# Mutating a nanobody against a helix-turn-helix regulator

The target was a helix-turn-helix transcriptional regulator from Bacillota, possibly a single domain of the full protein.

Target sequence: MKISYHRLLKLMIDKNMKKKDLQALTGLSASSIAKLSRDEMISMDALIKICAVFGVQFSDVVEIVYENADDTGQ

Starting nanobody: QVQLVESGGGLVQPGGSLRLSCAASGFTGIITAVAWFRQAPGKEREGVSWLFTIIDLTTYVDSVKDRFTISRHNANNTVYLQMNMLKPEDTAIYYCAALERKTVGGITTLTLYWGQGTQVTVSS

Predicted structure:
């Protein structure tokens, strides 16, 4: 099972927000910010802060990537 | 016109306390976060404390944890930073910042506003 922050990265592009801006606004560690680019697990507390910045829900930031190759994807 | 005005800075001895205020006006959207940053001479600006207003969550950088408290008073639209047990290394210009979320025509905009700063000096 994998996760993806593709939706978060799109939100950041749409808002002209860089990783250092997100770090400043959330107070997250540099390590946590780096994990977003690597699609690695971050704490629920970190996710909550990110969601609070954008005013969105968890599903707007992170999604589960199912490894079964069904025909649901592109 | 959006304005953030800091006050409450000054000179204080080590171990002392100060309360900074950040008065906000002119916002038409929702303030989703308020934060305090500081910049010491010769250093980069660093985050100190955050208030995520929608979920009422506060967080702090480790160096000020248990000494500083961020709070918001909705009636006068003011955010406070209570600073206790002050140390010489807390000497800096303190800035408040507020993040406004505004949705117009289905488009959501996030704008970060800054105050002009207030000096805090901790010295014997």
């Amino acid at each position: 099972m994998k996760i993806s922050y593709h939706r978060l990265l799109k939100l950041m592009i749409d808002k002209n927000m860089k990783k250092k801006d997100l770090q400043a606004l959330t107070g997250l560690s540099a390590s946590s910010i780096a994990k977003l680019s690597r699609d690695e697990m971050i704490s629920m507390d970190a996710l909550i802060k990110i969601c609070a910045v954008f005013g969105v829900q968890f599903s707007d930031v992170v999604e589960i990537v199912y490894e079964n190759a069904d025909d649901t994807g592109q | 016109q959006v304005q953030l005005v800091e006050s409450g800075g000054g000179l204080v001895q080590p171990g002392g306390s100060l309360r900074l205020s950040c008065a906000a006006s002119g916002f038409t959207g929702i303030i989703t976060a308020v934060a305090w940053f500081r910049q010491a001479p010769g250093k980069e600006r660093e985050g100190v404390s955050w208030l995520f207003t929608i979920i009422d969550l506060t967080t702090y950088v480790d160096s000020v944890k248990d000494r500083f408290t961020i709070s918001r008073h909705n009636a006068n639209n003011t955010v406070y930073l209570q600073m206790n047990m002050l140390k010489p290394e807390d000497t800096a210009i303190y800035y408040c910042a507020a993040l406004e979320r505004k949705t117009v025509g289905g488009i959501t905009t996030l704008t970060l506003y800054w105050g002009q700063g207030t000096q805090v000096t901790v010295s014997s």

The site comprised target residues K15, A24, L25, T26, I48, K49, A52, V53 and F54 in helices, and M17, G27 and G55 in loops. The nanobody met it with CDR2, CDR3 and framework residue F37. Numbering runs sequentially along each chain and follows no antibody scheme. All structures and binding effects here came from computation, not from experiment.

## Step 1: T59H

In the nanobody's CDR2, T59 lay against target K49 and hydrogen-bonded to it. Histidine outperformed it in silico and was carried forward. H59 kept both interactions and also reached target G27, touching it and hydrogen-bonding to its backbone. The larger polar ring probably helped by bridging the two residues.

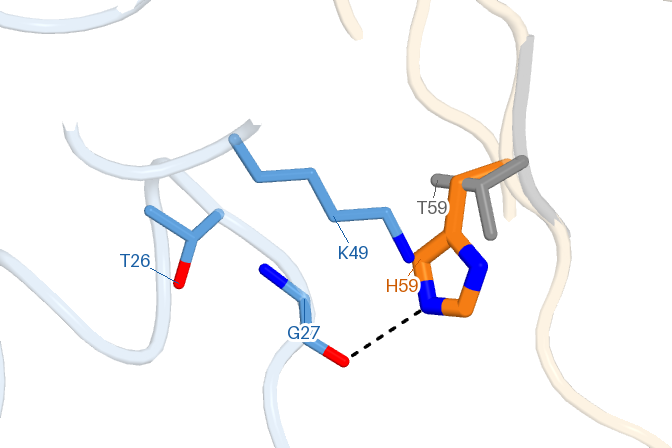
T59H beside target T26, G27 and K49, with the old side chain gray, the new one orange and target residues blue. Dashes in these pictures mark polar contacts in a single prediction; the text counts only contacts that most of the models share.

## Step 2: R101G

With H59 in place, R101 of CDR3 only grazed target F54 and G55. Cutting it back to glycine was predicted to be deleterious, so arginine stayed. G101 made no stable contact with the target. Either that light touch mattered, or the loop depended on arginine for its shape.

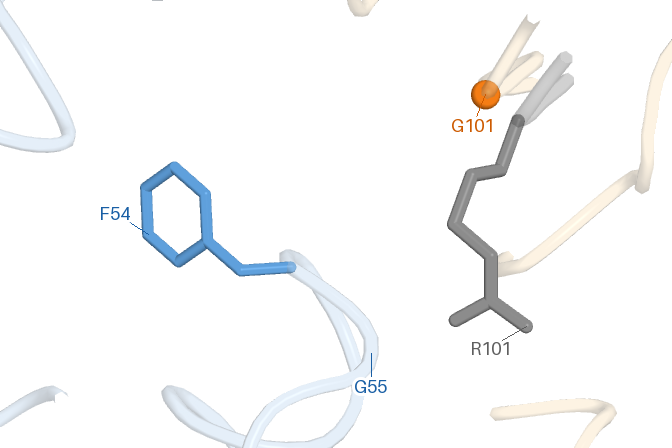
R101G with target F54 and G55.

## Step 3: I54L

I54, in CDR2, had no consistent partner on the target. Its isomer leucine was predicted to be beneficial, making T59H+I54L the best design so far. L54 merely brushed target A52 and G55, but contacts appeared elsewhere: nanobody T32 hydrogen-bonded to the backbone of target V53, while nanobody W50 and F52 met target L25 and V53, respectively. Moving the side chain's branch point may have let the surrounding residues settle closer.

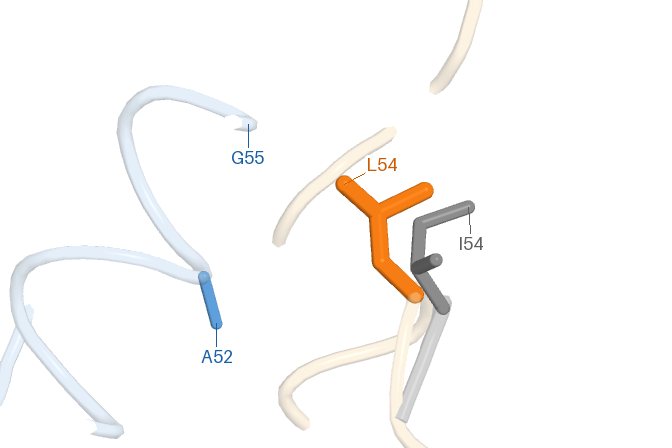
I54L near target A52 and G55.

## Step 4: F52L

The ring of F52 in CDR2 sat among target T26, K49, A52 and V53. Leucine here underperformed badly in silico and was dropped. The variant could not be placed reliably on the target, so its contacts were unknown. Hydrophobic character alone apparently could not replace the broad, flat ring.

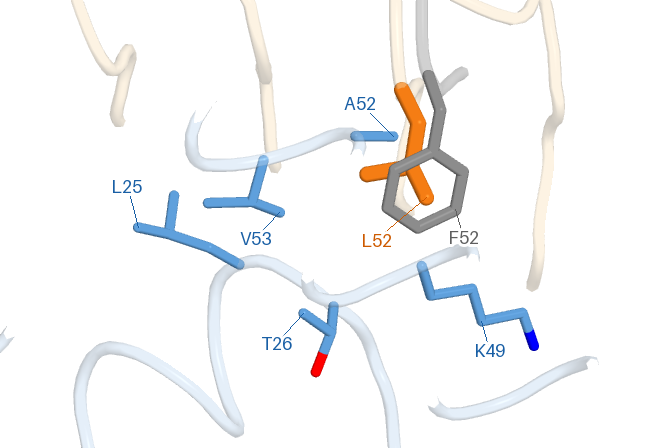
F52L among target L25, T26, K49, A52 and V53.

## Step 5: F52Q

The same nanobody ring, spanning target T26, K49, A52 and V53, was next exchanged for glutamine. This was predicted to be severely damaging, and F52 remained. No trustworthy model of the complex emerged. A flexible amide is costly to take out of water and probably suited this largely nonpolar patch poorly.

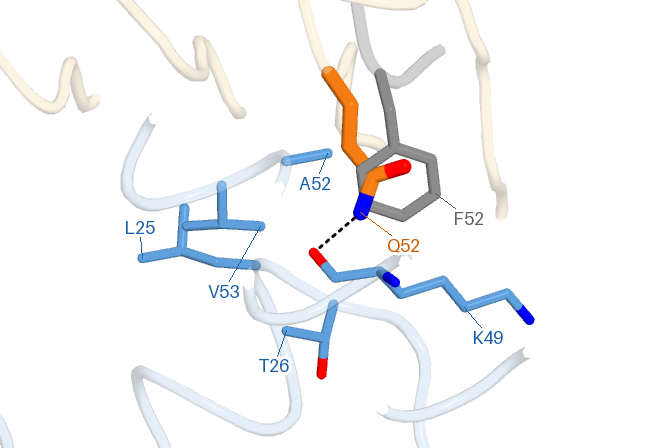
F52Q with target L25, T26, K49, A52 and V53.

## Step 6: T108P

T108 in CDR3 used its backbone to hydrogen-bond to target K15. The proline variant underperformed the best design so far in silico and was set aside. The bond survived, and nanobody R101 even gained one to the backbone of target G55, so the contacts did not explain the loss. Proline may have constrained the loop unfavorably.

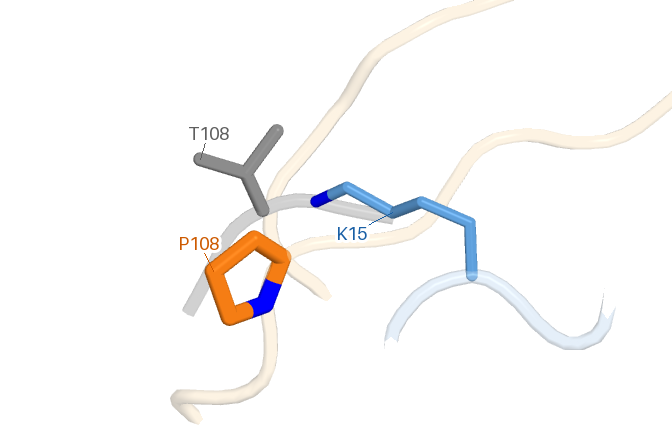
T108P next to target K15.

## Step 7: W50T

W50 of CDR2 covered target L25, T26 and G27 and hydrogen-bonded to the backbone of target A24. Threonine was predicted to be deleterious and was not kept.

T50 touched target L25 and bonded to its backbone instead. Nanobody F37, H59 and L99 picked up contacts with target L25, T26 and M17, respectively, but H59 lost its hydrogen bond to G27 and its whole hold on K49. The indole thus seemed both to cover the target and to support the arrangement around H59.

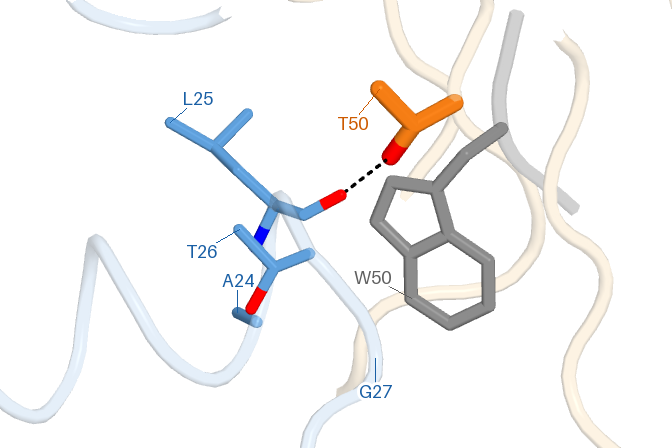
W50T against target A24, L25, T26 and G27.

## Step 8: T109S

T109, in CDR3, made only glancing contact with target K15. The change to serine was predicted to be neutral, and the best design so far kept threonine. S109 skimmed K15 in the same way, suggesting that the missing methyl group had contributed little.

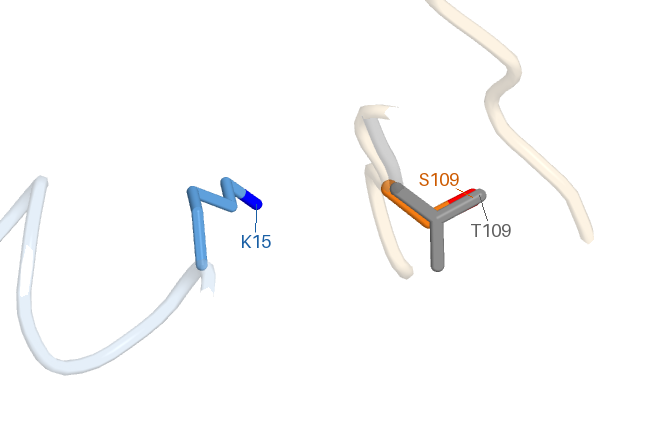
T109S near target K15.

## Step 9: I55F

I55 of CDR2 rested on target A52. With phenylalanine there, the design underperformed by a wide margin in silico and was discarded. F55 found no lasting contact, and the interactions that nanobody T32, W50 and F52 had gained in step 3 disappeared. New contacts from nanobody R101 to target G55 and from nanobody L110 to target V53 did not compensate. The ring likely could not fit as isoleucine had, shifting the interface.

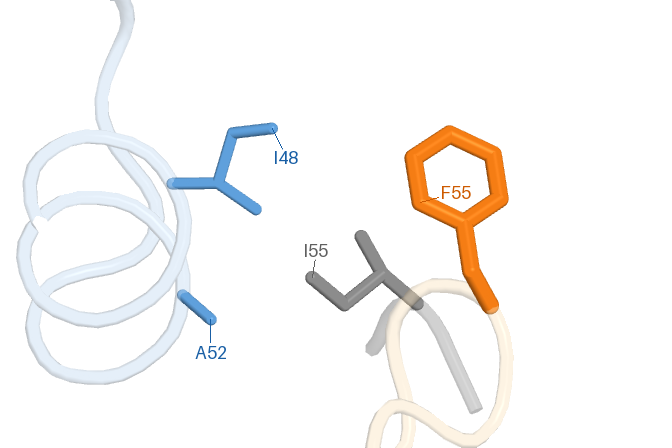
I55F with target I48 and A52.

## Step 10: L110E

In CDR3, L110 nestled against target K15 and F54. Glutamate was predicted to be strongly deleterious, so leucine stayed. The variant's binding mode was too uncertain to interpret. A nearby lysine might seem to invite an acid, but leucine had probably been using the hydrocarbon part of K15 and the ring of F54, both poor company for a carboxylate.

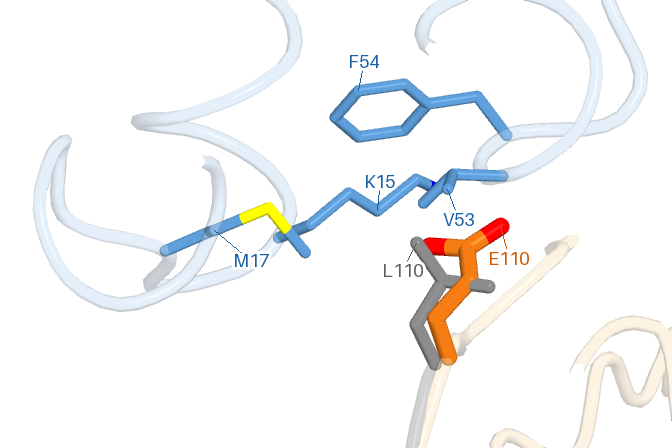
L110E, laid onto the earlier design's pose, with target K15, M17, V53 and F54.

## Step 11: T32Y

Since step 3, T32 in CDR1 had hydrogen-bonded to the backbone of target V53. Tyrosine was predicted to be highly damaging and was rejected. The variant had no dependable placement on the target. Although tyrosine also carries a hydroxyl, it is much longer and may have found no room so near the target's main chain.

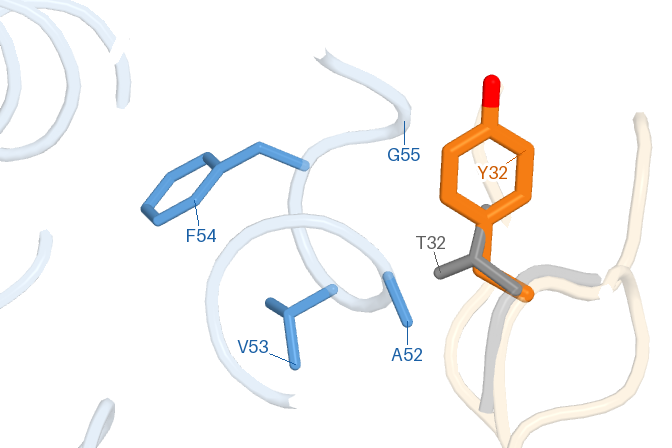
T32Y near target A52, V53, F54 and G55.

## Step 12: L110G

This mutation removed the nanobody side chain that leaned on target K15 and F54. The variant greatly underperformed in silico, and L110 was retained. Again the bound arrangement was unresolved. Since glycine adds no charge, the simplest reading of both mutations at this position was that leucine's nonpolar bulk mattered.

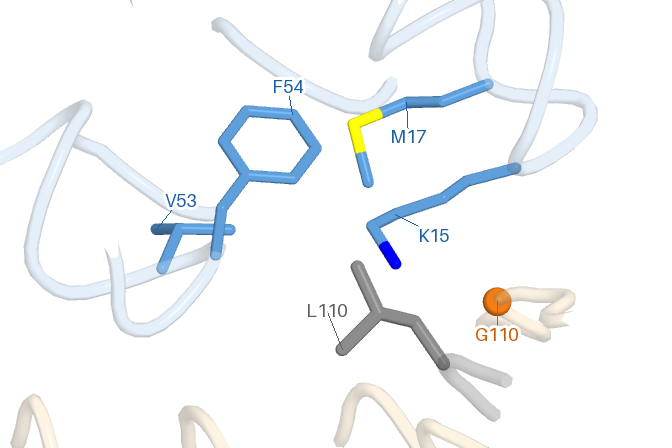
L110G with target K15, M17, V53 and F54.

## Step 13: L57F

L57 of CDR2 lay alongside target K49. Enlarging it to phenylalanine was predicted to be very deleterious, and the mutation went no further. F57 still touched K49, so the contacts gave no clear reason for so large a drop. The rigid ring may simply have fitted less well.

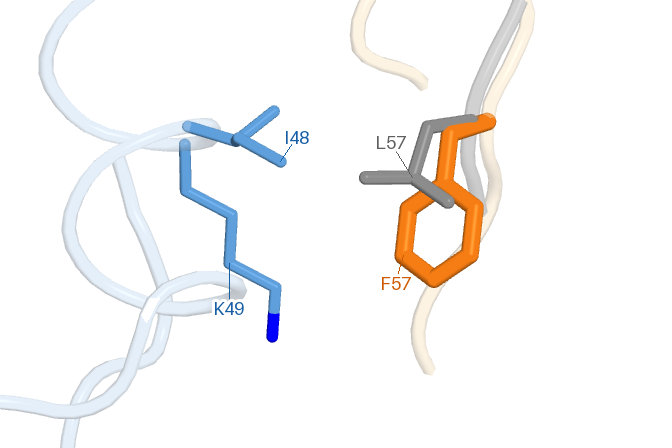
L57F beside target I48 and K49.

## Step 14: F52H

Histidine offered a different aromatic ring where nanobody F52 met target T26, K49, A52 and V53. It underperformed heavily in silico and was not adopted. No convincing bound orientation was found. Taken with leucine and glutamine, this smaller, more polar ring suggested that the position needed both size and a nonpolar face.

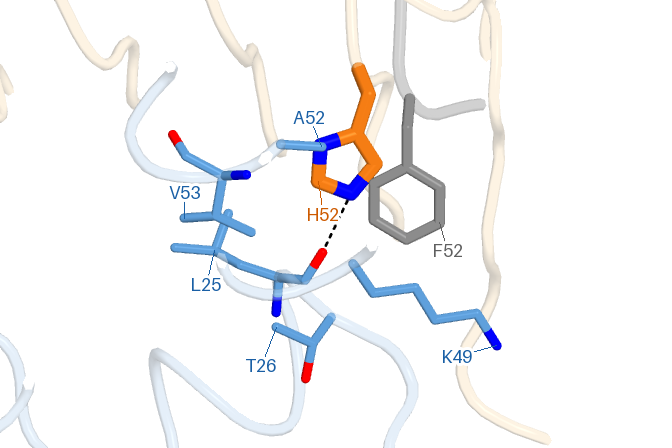
F52H among target L25, T26, K49, A52 and V53.

## Step 15: W50L

Nanobody W50, bonded to the backbone of target A24 and spread over L25, T26 and G27, was this time changed to leucine. The mutation was predicted to be severely damaging, and tryptophan stayed. The complex could not be modelled with confidence. Like threonine, leucine lacks the indole's breadth; it also offers no side-chain hydrogen bond, perhaps explaining why it fared worse still.

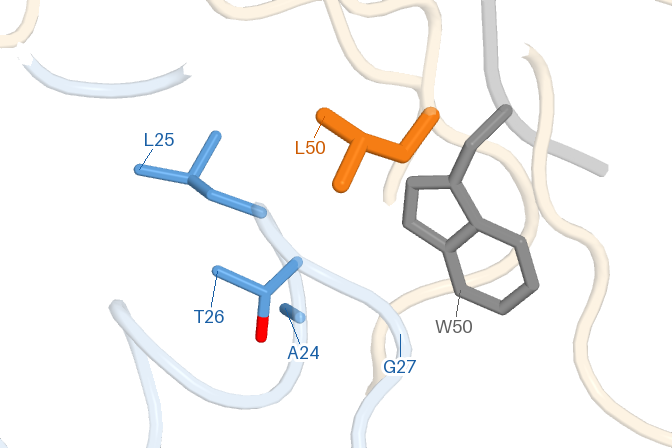
W50L with target A24, L25, T26 and G27.

## Step 16: I55S

Nanobody I55, in contact with target A52, was shortened to serine. This was predicted to be strongly deleterious and was left out. The variant's position on the target was uncertain. With a larger ring and a small polar group both disfavored, a medium aliphatic side chain seemed the best match for the alanine's methyl group.

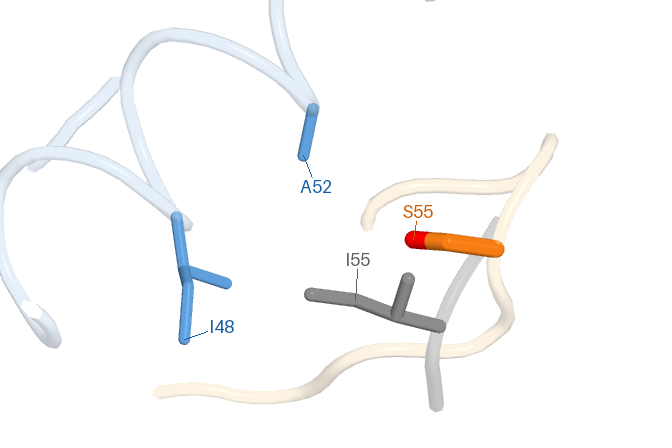
I55S near target I48 and A52.

## Step 17: R101Y

In the best design so far, R101 of CDR3 hydrogen-bonded to the backbone of target F54. Tyrosine underperformed sharply in silico, leaving arginine in place. Y101 lost the bond and only grazed F54. Arginine's long, flexible reach to the backbone was plausibly what both glycine and tyrosine lacked.

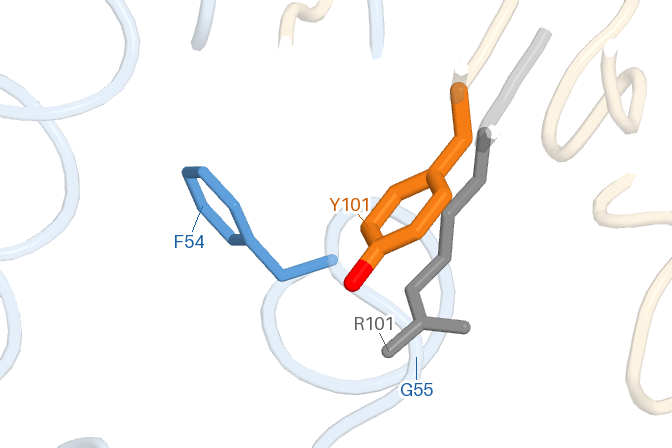
R101Y beside target F54 and G55.

## Step 18: A33L

A33 in CDR1 made no persistent contact with the target. Leucine there was predicted to be highly advantageous, and it joined T59H+I54L in the best design so far. L33 reached target L25, while nanobody W50 gave up its own contact with that residue. The longer side chain probably filled space that alanine had left open, burying one leucine against another.

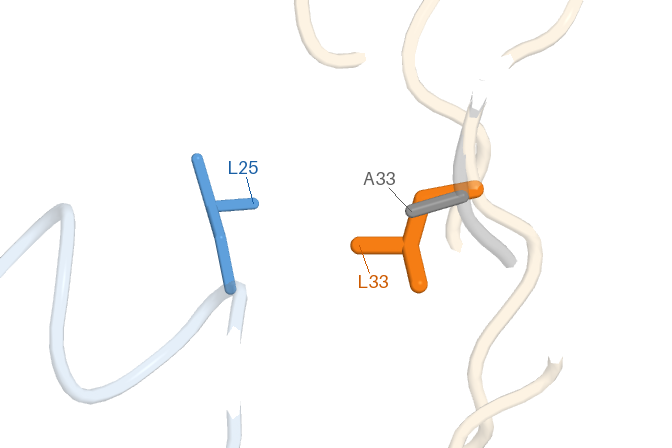
A33L with target L25.

## Step 19: F52L

Leucine was tried again at nanobody position 52, now with L33 present and the ring still touching target T26, K49, A52 and V53. Once more it was predicted to be severely damaging, and F52 was kept. No reliable complex resulted. The added packing at L33 apparently could not make up for losing the ring.

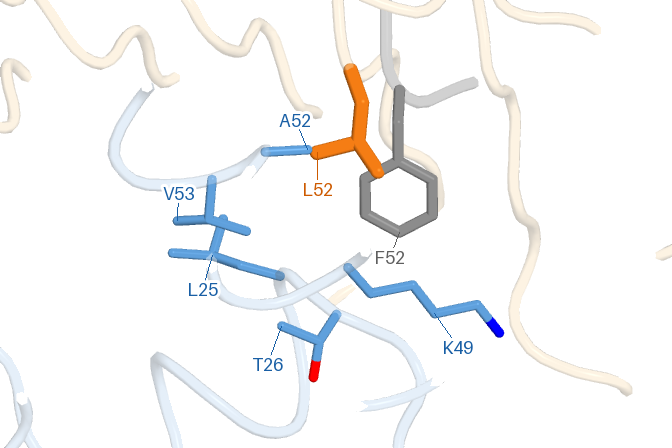
F52L alongside target L25, T26, K49, A52 and V53.

## The design carrying A33L+I54L+T59H

The best design overall was A33L+I54L+T59H. It far outperformed the starting nanobody in silico, and its interface was predicted with confidence.

Final sequence: QVQLVESGGGLVQPGGSLRLSCAASGFTGIITLVAWFRQAPGKEREGVSWLFTLIDLTHYVDSVKDRFTISRHNANNTVYLQMNMLKPEDTAIYYCAALERKTVGGITTLTLYWGQGTQVTVSS

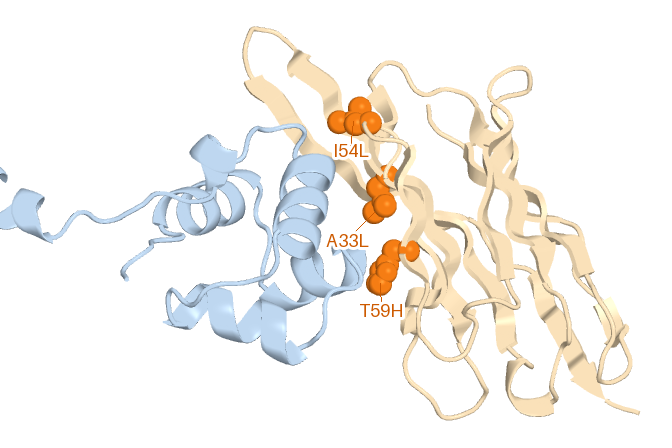
The whole final complex, with the target pale blue, the nanobody pale orange and side chains that differ from the start as orange spheres.

## What this target wants from a binder

The predictions favored a hydrophobic center built on nanobody W50 and F52: a broad indole over target T26 and G27 that bonded to the A24 backbone, and a nonpolar ring across target T26, K49, A52 and V53. Around these they favored aliphatic side chains, with L33 on target L25, I55 on A52, L57 on K49, and L110 on K15 and F54. Leucine was also preferred to isoleucine at nanobody position 54, seemingly for its effect on neighbors. Nanobody F37, L99 and L112 added nonpolar contacts but were never varied.

The favored polar contacts went largely to the target's backbone, from nanobody T32 to V53, R101 to F54, and H59 to G27, with H59 also engaging target K49.

The predictions argued against shrinking the nanobody's central aromatics, putting small or polar residues at 55 or 110, replacing R101, or placing proline at 108. They also disfavored aromatic rings at 32, 55 and 57. Extra size was favored where it reached a new partner, as with histidine at 59 and leucine at 33.